The surface at issue here is a patch on a small bacterial protein, the YCII-related domain-containing protein, where an acidic, partly nonpolar helical stretch lies beside the edge of a strand. The binder covering it is a nanobody, a single antibody domain that reaches its target mainly through three loops, CDR1 to CDR3. Residues in both chains are numbered sequentially along the sequences shown.

Target sequence: MSDPSSLTIMFILELTYVAPLDRVDALLGEHVAWLDTHYAAGVFIASGRKEPRDGGVILAVGDDRAAMEELVATDPFALGGCATYRVTEFLATKVAPQLLPYQQQLPN

Starting nanobody, the first template: QVQLVESGGGLVQAGGSLRLSCAASGRTDLIKAMGWFRQAPGKERDIVAAIMRRSGKTYYADSVKGRFTISRDNAKNTVYLQMNSLKPEDTAVYYCNASFLDLSLGLIVQSWGQGTQVTVSS

Here is the predicted structure of the unmutated complex.
Amino acid sequence: MSDPSSLTIMFILELTYVAPLDRVDALLGEHVAWLDTHYAAGVFIASGRKEPRDGGVILAVGDDRAAMEELVATDPFALGGCATYRVTEFLATKVAPQLLPYQQQLPN
Amino acid sequence: QVQLVESGGGLVQAGGSLRLSCAASGRTDLIKAMGWFRQAPGKERDIVAAIMRRSGKTYYADSVKGRFTISRDNAKNTVYLQMNSLKPEDTAVYYCNASFLDLSLGLIVQSWGQGTQVTVSS
Repeated sequence: MSDPSSLTIMFILELTYVAPLDRVDALLGEHVAWLDTHYAAGVFIASGRKEPRDGGVILAVGDDRAAMEELVATDPFALGGCATYRVTEFLATKVAPQLLPYQQQLPN
Repeated sequence: QVQLVESGGGLVQAGGSLRLSCAASGRTDLIKAMGWFRQAPGKERDIVAAIMRRSGKTYYADSVKGRFTISRDNAKNTVYLQMNSLKPEDTAVYYCNASFLDLSLGLIVQSWGQGTQVTVSS
């Protein structure tokens, strides 16, 4: 059986708006539909608006950084020129009990 | 940085076809996706189609599905938009877009071309 920590990498996907909020709001419905697709696929775990409102954060899982960088390029906010993304990869060596399937081990 | 140059716009009768090209230059190894947007007079700039650089996965707006095809030639750092069965409502300025990793900022950012006019007459 597979070791979940060796098969699943966790990512913080942080977006920051680079367009006026009225343009962002015009794409919000499409952005939410995009989120729903990736929640349904098990890729996104949690997401929300930053406070103060200048973007959002998504907690995600995937197999490599390049694939995740390509995935955020499909966000309607990114496709619409309304947001930039920072992709941070991390090893989730400590997790809450609900997230145990994503827990990873540090290499020796 | 990534620079984009569009070509291929023009005047065409309804039912006709056009092929747009967008050539990328600069740090094209950092491109994650390229696509096409359009803006008709008095309207917002809307996504038309996009293609992922690595996977080749495509996206199309509902209004163009079945009529438009986005494709790529990675060796030439170029994307194409084949537009068939054109309608007057396709009249717009078409802009190329690229999403790429800006290494100095550590961000996925976008670059835009200057646009090319497509006019579809009845």

In the starting model, the binder's Lys32 (CDR1) formed a salt bridge with target Glu69. In CDR2, Met52 packed against Glu70 and Thr74, while Arg53, Arg54 and Ser55 hydrogen-bonded to Glu70. In CDR3, Leu107, Ile108 and Val109 lay along target residues Thr84 to Arg86, and framework residues Phe37 and Ile47 covered Leu79. Structures and outcomes alike are computed: a model's scoring of the interface, not a laboratory assay, decided whether each variant counted as better or worse. A variant became the new template only if it was predicted to be better.

The first variant combined Lys32Tyr in CDR1 with Ser99Ala in CDR3. Lys32 packed on Glu69 and paired with its charge; Ser99 made only slight contact with Ala73. Carrying Lys32Tyr and Ser99Ala, the modelled complex appeared far less stable than the template. The binder could not be placed reliably, so no new contacts could be read; loss of the lysine's charge opposite Glu69 may have contributed.

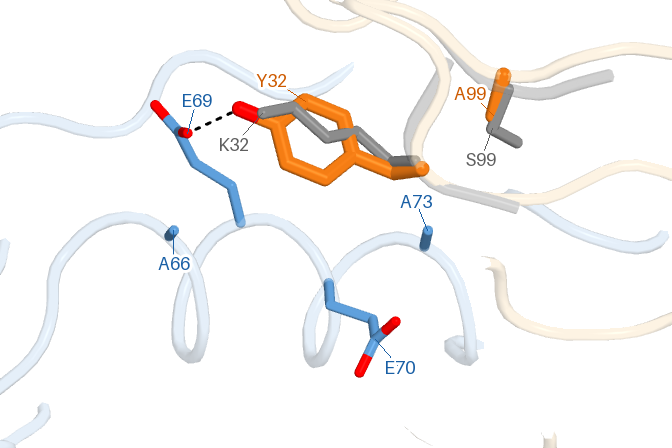
Lys32Tyr and Ser99Ala near target residues Glu69, Glu70 and Ala73, with the old side chains in gray, the new ones in orange and the target in blue. Only one of the repeated predictions is pictured each time, with dashes for its possible hydrogen bonds; the text goes by what most predictions agree on, which may be fewer bonds.

The next variant changed two neighbors in CDR3, Leu107Phe and Ile108Gly. Leu107 packed on Tyr85 and Arg86; Ile108 packed on Glu69 and Tyr85 and shared a backbone-to-backbone hydrogen bond with Tyr85. With Leu107Phe and Ile108Gly under evaluation, the result was predicted to be a much looser binder than the template. No dependable interface emerged, perhaps because glycine has no side chain to replace isoleucine's packing.

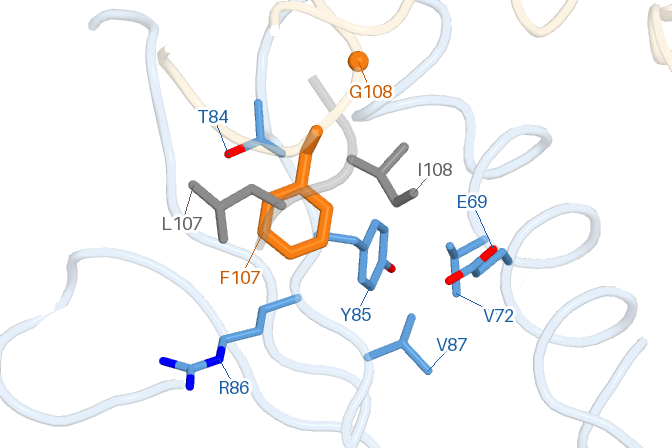
Leu107Phe and Ile108Gly beside target residues Glu69, Tyr85 and Arg86.

Three mutations came next: Lys32Phe, Met52Leu and Arg53Gly. Lys32 held its salt bridge with Glu69, Met52 packed on Glu70 and Thr74, and the backbone of Arg53 hydrogen-bonded to Glu70. In the Lys32Phe, Met52Leu, Arg53Gly mutant, predicted target binding was greatly diminished. The model gave no trustworthy contacts for the changed residues. Phenylalanine cannot pair with Glu69's charge, a plausible part of the loss, though the three changes were not separated.

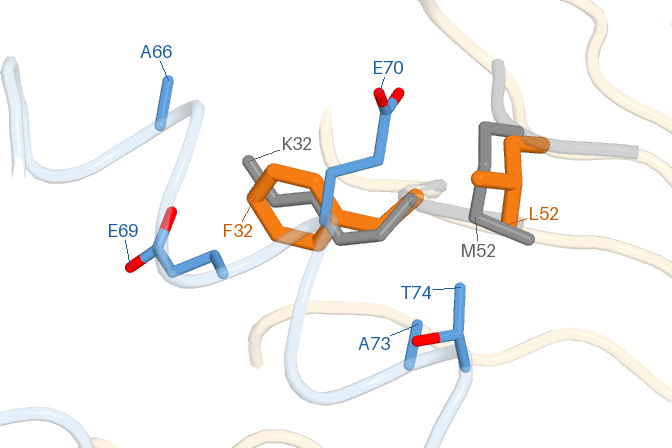
Lys32Phe and Met52Leu near target residues Glu69, Glu70 and Thr74.

A fourth variant carried Arg53Gln, Arg54Asn, Leu105Gly and Ile108Tyr. Arg53 and Arg54 both made backbone hydrogen bonds to Glu70, and Arg54 also formed a salt bridge with Asp64. Leu105 lightly contacted Arg86, while Ile108 packed on Glu69 and Tyr85. For this binder, the four mutations together were predicted to hinder binding severely. The new arrangement could not be resolved with confidence; the larger tyrosine may have fitted poorly in isoleucine's place.

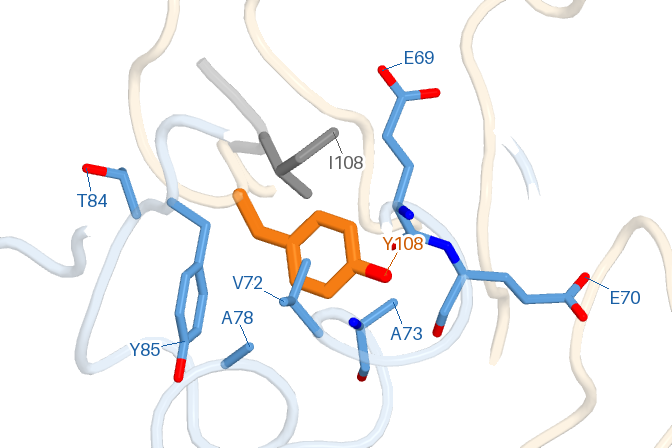
Ile108Tyr laid onto the earlier design's pose, near target residues Glu69, Ala73 and Tyr85.

The following variant paired Met52Val with Leu101Lys. Met52 packed on Glu70 and Thr74, and Leu101 only grazed Glu69. For the binder carrying both, association with the target was predicted to be on par with the template, which was therefore retained. Val52 kept both of methionine's contacts, and Lys101 formed a salt bridge with Glu69, but Ser55 lost its hydrogen bonds to Glu70. The gain in charge pairing probably offset that loss.

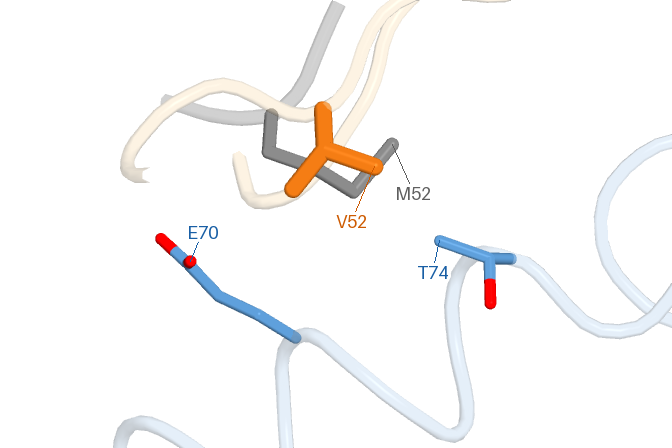
Met52Val beside target residues Glu70 and Thr74.

Lys32Tyr, Met52Val, Ser99Ala and Gln110Ala were then combined. In the template, Lys32 paired with Glu69, Met52 packed on Glu70 and Thr74, Ser99 lay lightly against Ala73, and the Gln110 side chain hydrogen-bonded to the backbone of Ala83. Carrying these four mutations, the complex was predicted to be about as stable as the template, which again stayed in place. Tyr32 hydrogen-bonded to Glu69 and packed on Glu69, Glu70 and Ala73, while Ala99 packed on Ala73. These contacts probably compensated for the lost salt bridge and the lost Gln110 bond. The first variant's two mutations were thus tolerated in this company, leaving its poor result without a clear cause.

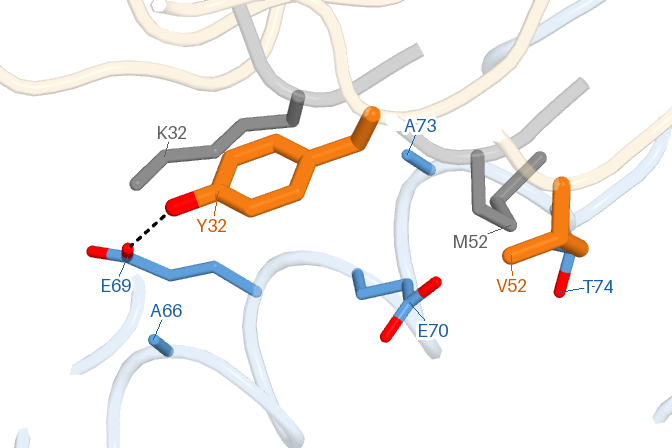
Lys32Tyr and Met52Val near target residues Glu69, Glu70, Ala73 and Thr74.

Another variant contained Met52His, Arg54Asn and Gly106Leu. Met52 packed on Glu70 and Thr74, Arg54 paired with Asp64 and made a backbone bond to Glu70, and Gly106 touched Tyr85 and Arg86 only weakly. Evaluation of this trio gave a predicted looser binder than the template. His52 gained a hydrogen bond to Thr74, and Asn54 kept the backbone bond, but the salt bridge with Asp64 disappeared because asparagine is uncharged. That loss may have outweighed the new bond.

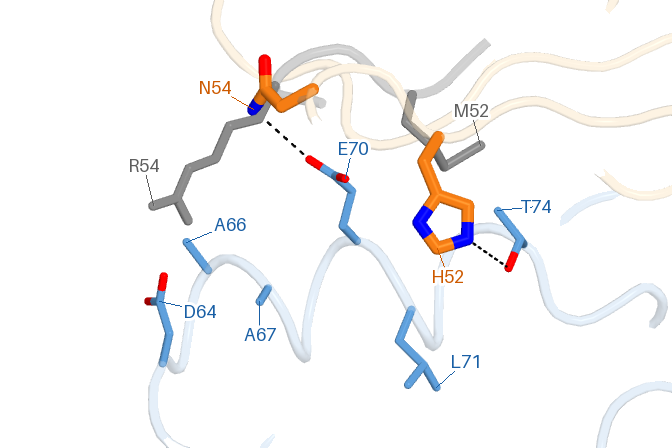
Met52His and Arg54Asn near target residues Asp64, Glu70 and Thr74.

Lys32Tyr and Leu101Lys were next tested alongside Ala33Val. Lys32 held the salt bridge with Glu69, Ala33 made slight contact with Ala73, and Leu101 brushed Glu69. In the Lys32Tyr, Ala33Val, Leu101Lys mutant, predicted target binding was enhanced, and this became the template. Tyr32 packed on Ala66, Glu69 and Glu70 and hydrogen-bonded to Glu69; Val33 packed on Ala73; Lys101 restored a salt bridge with Glu69, despite lying near the like-charged Arg65. Together the mutations probably added nonpolar contact without giving up charge pairing, though their separate shares are unknown.

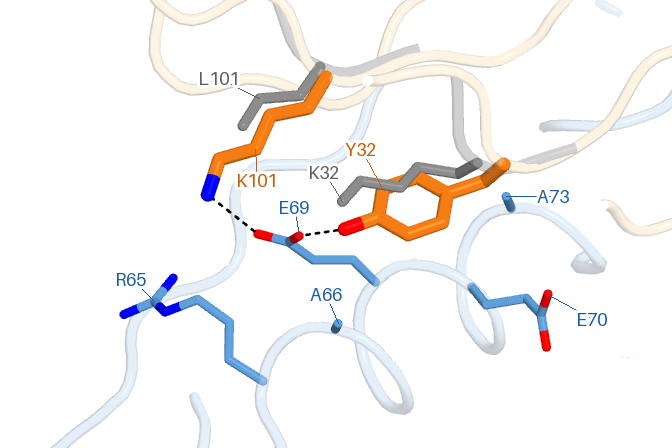
Lys32Tyr and Leu101Lys around target residues Arg65, Ala66, Glu69 and Glu70.

On this new template, Leu107Lys and Ile108Val were introduced. Leu107 packed on Tyr85 and Arg86; Ile108 packed on Glu69 and Tyr85 and kept its backbone bond to Tyr85. For this binder, the pair was predicted to hinder binding. Val108 retained the backbone bond and packed on Glu69 and Ala73. Lys107 still packed on Tyr85 and Arg86, but it brought a positive charge close to that arginine, a likely source of repulsion.

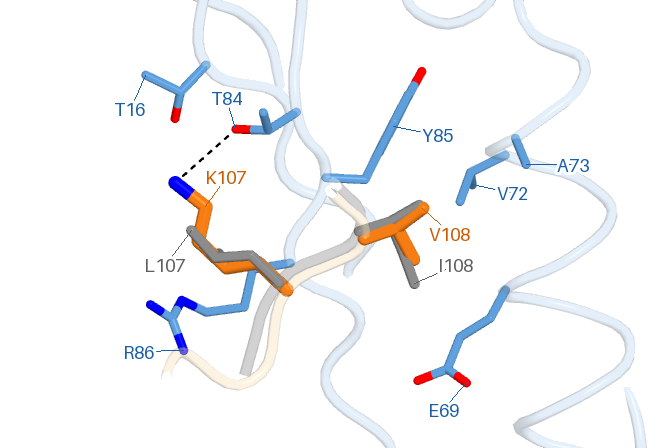
Leu107Lys and Ile108Val near target residues Glu69, Ala73, Tyr85 and Arg86.

Ile108Val was tried again with Tyr32Ile and Leu107Asn. Tyr32 packed on Ala66, Glu69 and Glu70 and hydrogen-bonded to Glu69, while Leu107 and Ile108 covered the Tyr85 region. For the binder carrying these three mutations, association was predicted to be strongly disfavored relative to the template. No reliable set of contacts was available. Isoleucine cannot replace tyrosine's side-chain hydrogen bond, which may be one reason.

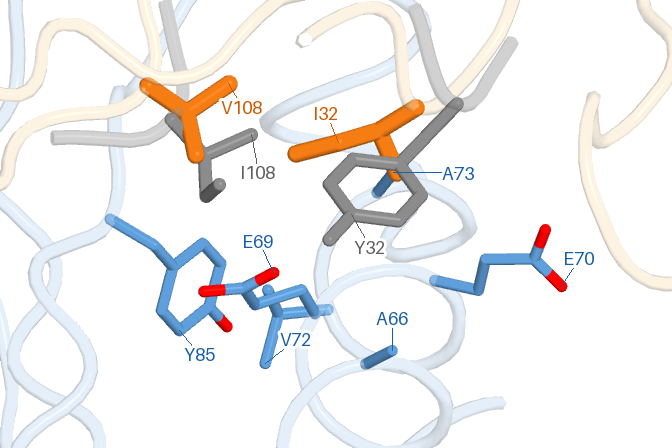
Tyr32Ile and Ile108Val near target residues Glu69, Glu70, Ala73 and Tyr85.

Ile108Val next appeared with Met52Val. At this stage Met52 packed on Thr74, and Ile108 packed on Glu69 and Tyr85 while bonding to Tyr85 through its backbone. Carrying Met52Val and Ile108Val, the complex was predicted to be more stable than the template and replaced it. Val52 packed on Glu70, and Val108 packed on Glu69, Val72 and Ala73 with its backbone bond intact. Arg54 lost its salt bridge with Asp64 and its bond to Glu70. The smaller valine at 108 probably suited the nonpolar helical surface, but the two mutations were not tested apart.

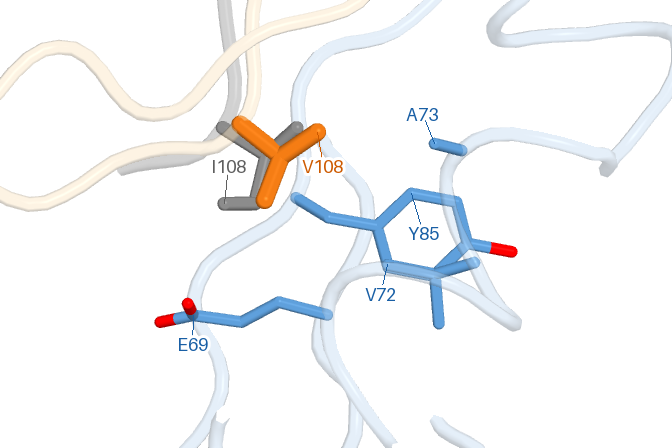
Ile108Val beside target residues Glu69, Val72, Ala73 and Tyr85.

The updated template then received Tyr32Lys and Val52Asn. Tyr32 hydrogen-bonded to Glu69 and packed on Glu69, Glu70 and Ala73; Val52 packed on Glu70. Evaluation of Tyr32Lys with Val52Asn gave a predicted binder far looser than the template. The complex was not modelled securely enough to show replacement contacts. Loss of tyrosine's aromatic surface may have mattered.

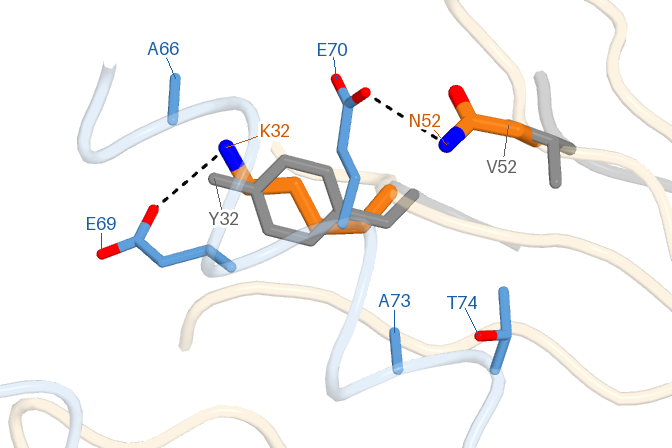
Tyr32Lys and Val52Asn near target residues Glu69, Glu70 and Ala73.

Position 32 changed again in a variant with Tyr32Glu and Val108Pro. Tyr32 had the same contacts as before, and Val108 packed on Glu69, Val72 and Ala73 while bonding to the backbone of Tyr85. In the Tyr32Glu, Val108Pro mutant, predicted binding was greatly diminished. The binder's position was too uncertain to interpret in detail, but a negative side chain at 32 would probably be repelled by Glu69 and Glu70.

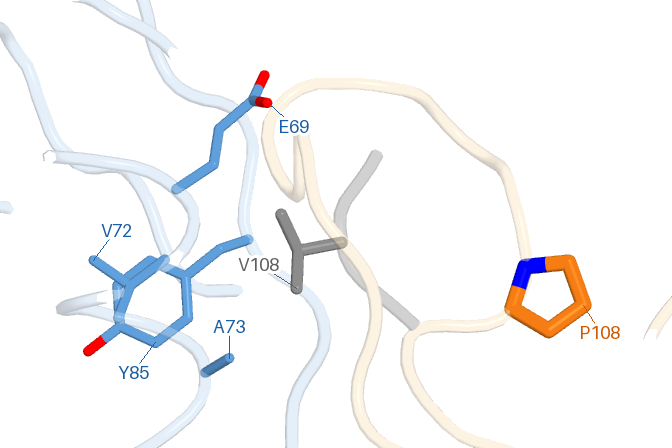
Val108Pro laid onto the earlier design's pose, near target residues Val72, Ala73 and Tyr85.

Tyr32Gln was then joined to Ser99Thr. Tyr32 made its hydrogen bond to Glu69 and packed along the helix, and Ser99 packed on Ala73. For this binder, the two mutations were predicted to hinder binding severely. The resulting interface remained unresolved. Glutamine is polar but lacks an aromatic ring, so reduced packing at 32 is a possible explanation.

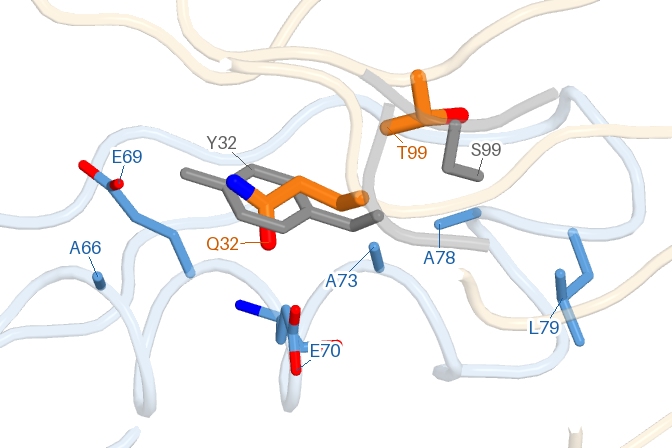
Tyr32Gln and Ser99Thr near target residues Glu69, Glu70 and Ala73.

Four CDR3 mutations followed: Ser99Ala, Phe100Tyr, Asp102Asn and Gln110Ala. Ser99 packed on Ala73; Phe100 and Asp102 made no steady target contact; the Gln110 side chain hydrogen-bonded to the backbones of Ala78 and Ala83 and packed on Ala78 and Gly81. For the binder carrying all four, association was predicted to be favored over the template, and the set was carried forward. Ala99 packed on both Ala73 and Leu79, and Leu107 gained contact with Thr84. Ala110 kept only light contacts. Removing serine's polar group beside nonpolar residues may have helped, although the contributions remain mixed.

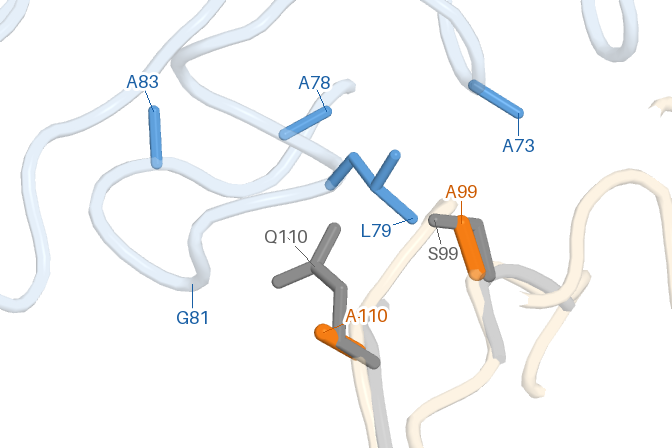
Ser99Ala and Gln110Ala near target residues Ala73, Ala78, Leu79 and Ala83.

The new template was tested with Tyr32Lys, Val52Met and Ala110Ser. Tyr32 hydrogen-bonded to Glu69 and packed on Glu69, Glu70 and Ala73, Val52 packed on Glu70, and Ala110 lightly touched Ala78, Leu79 and Gly81. Carrying these mutations, the complex was predicted to be far less stable than the template. Yet Lys32 kept the packing and formed a salt bridge with Glu69, Met52 also reached Thr74, and Arg54 regained its salt bridge with Asp64. The contacts do not explain so large a loss. Lys101 already paired with Glu69, so a second lysine there probably added little.

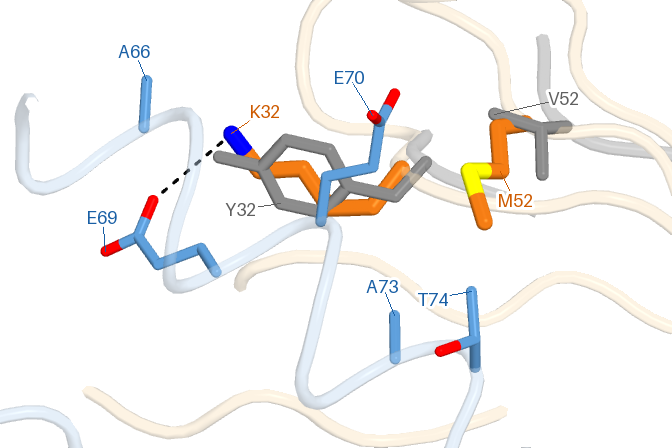
Tyr32Lys and Val52Met near target residues Glu69, Glu70, Ala73 and Thr74.

Two valines were enlarged in the next variant, Val33Ile and Val52Ile. Val33 packed on Ala73, Thr74 and Leu79, and Val52 packed on Glu70. Evaluation of the pair gave a predicted binder far looser than the template. With no dependable pose, the new contacts were unknown; the extra bulk may have been hard to accommodate.

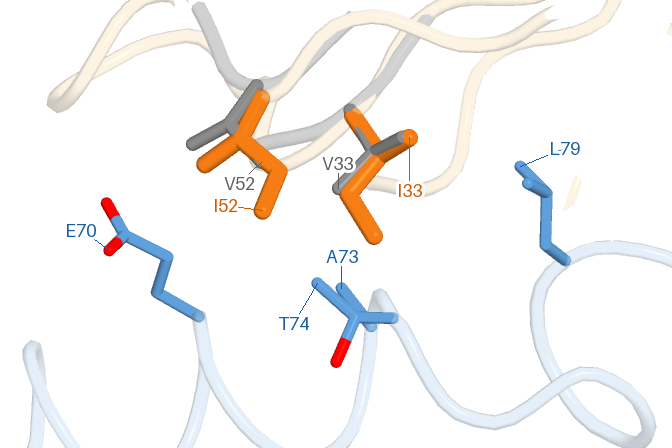
Val33Ile and Val52Ile laid onto the earlier design's pose, near target residues Glu70, Ala73, Thr74 and Leu79.

Tyr32Asn and Arg54His formed the following variant. Tyr32 had its hydrogen bond to Glu69 and its packing on Glu69, Glu70 and Ala73, while Arg54 made only marginal contact with Glu70. In the Tyr32Asn, Arg54His mutant, predicted binding was diminished. His54 gained a hydrogen bond to Glu70, but Asn32 lost all listed contact with Glu69. The smaller, nonaromatic side chain probably covered the helix less well.

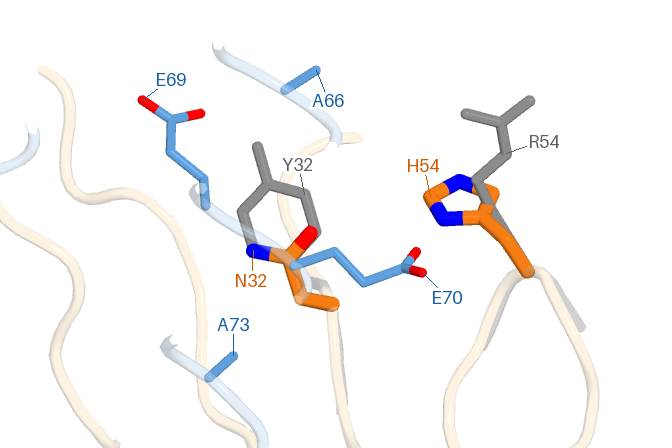
Tyr32Asn and Arg54His near target residues Glu69, Glu70 and Ala73.

The last variant combined Val33Trp with Asn97Asp. Val33 packed on Ala73, Thr74 and Leu79; Asn97 packed on Leu79 and hydrogen-bonded to its backbone through the side chain. For this binder, the two mutations were predicted to hinder binding severely. The model offered no reliable replacement contacts. Tryptophan is much larger than valine and may not have fitted this close contact.

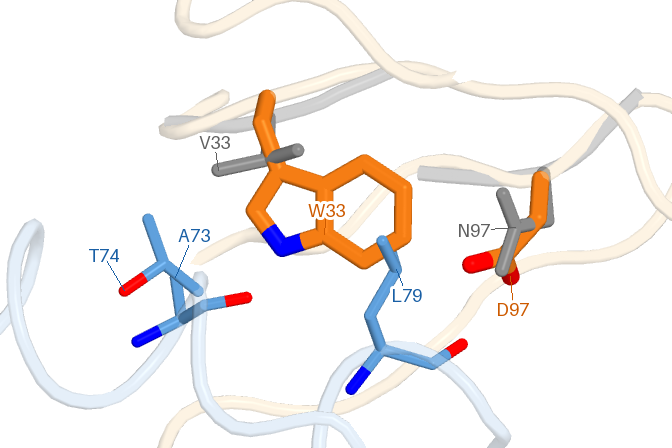
Val33Trp and Asn97Asp laid onto the earlier design's pose, near target residues Ala73, Thr74 and Leu79.

The best design overall was therefore the template established by the four CDR3 mutations, predicted to be far better than the starting nanobody.

Final nanobody: QVQLVESGGGLVQAGGSLRLSCAASGRTDLIYVMGWFRQAPGKERDIVAAIVRRSGKTYYADSVKGRFTISRDNAKNTVYLQMNSLKPEDTAVYYCNAAYKNLSLGLVVASWGQGTQVTVSS

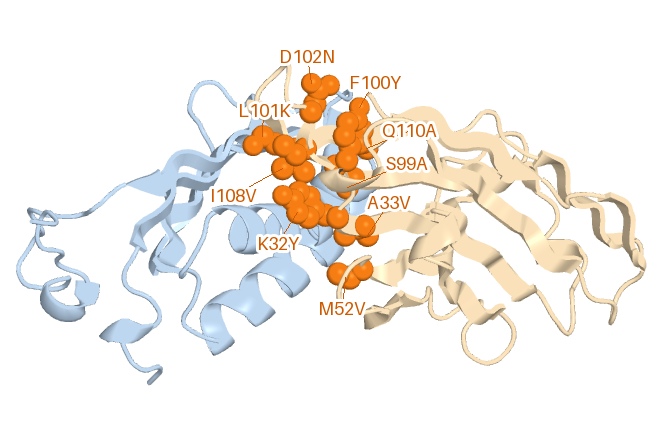
The whole final complex, with the target in pale blue, the binder in pale orange and the side chains that differ from the start as orange spheres.

Taken together, the predictions favor a binder that meets this target's helical surface with both polar and nonpolar side chains. At position 32, they favor tyrosine, which can pack on Glu69, Glu70 and Ala73 and hydrogen-bond to Glu69. Once it was in the template, isoleucine, lysine, glutamate, glutamine and asparagine all accompanied losses, though always with other mutations. Lysine at 101 suits the acidic Glu69 and can supply the salt bridge that tyrosine cannot.

Where the helix is less polar, modest side chains are favored: valine at 33 against Ala73, Thr74 and Leu79, valine at 52 against Glu70, and alanine at 99 against Ala73 and Leu79. Larger residues at 33 fared badly, but never alone. Asn97 is worth keeping for its bond to the Leu79 backbone, although its replacement was tested only beside a large change at 33.

Along the strand, the predictions favor leucine at 107, valine at 108 and valine at 109. Position 108 should keep its backbone bond to Tyr85; valine there appeared in both better and worse variants, so its benefit depends on context or on its partners. A positive charge at 107 is best avoided near Arg86, as is a negative one at 32 near Glu69 and Glu70. The Arg54 salt bridge with Asp64 and the Gln110 hydrogen bonds seem dispensable, since improved designs lacked them. The value of the changes at 100 and 102, which made no steady contact, remains open.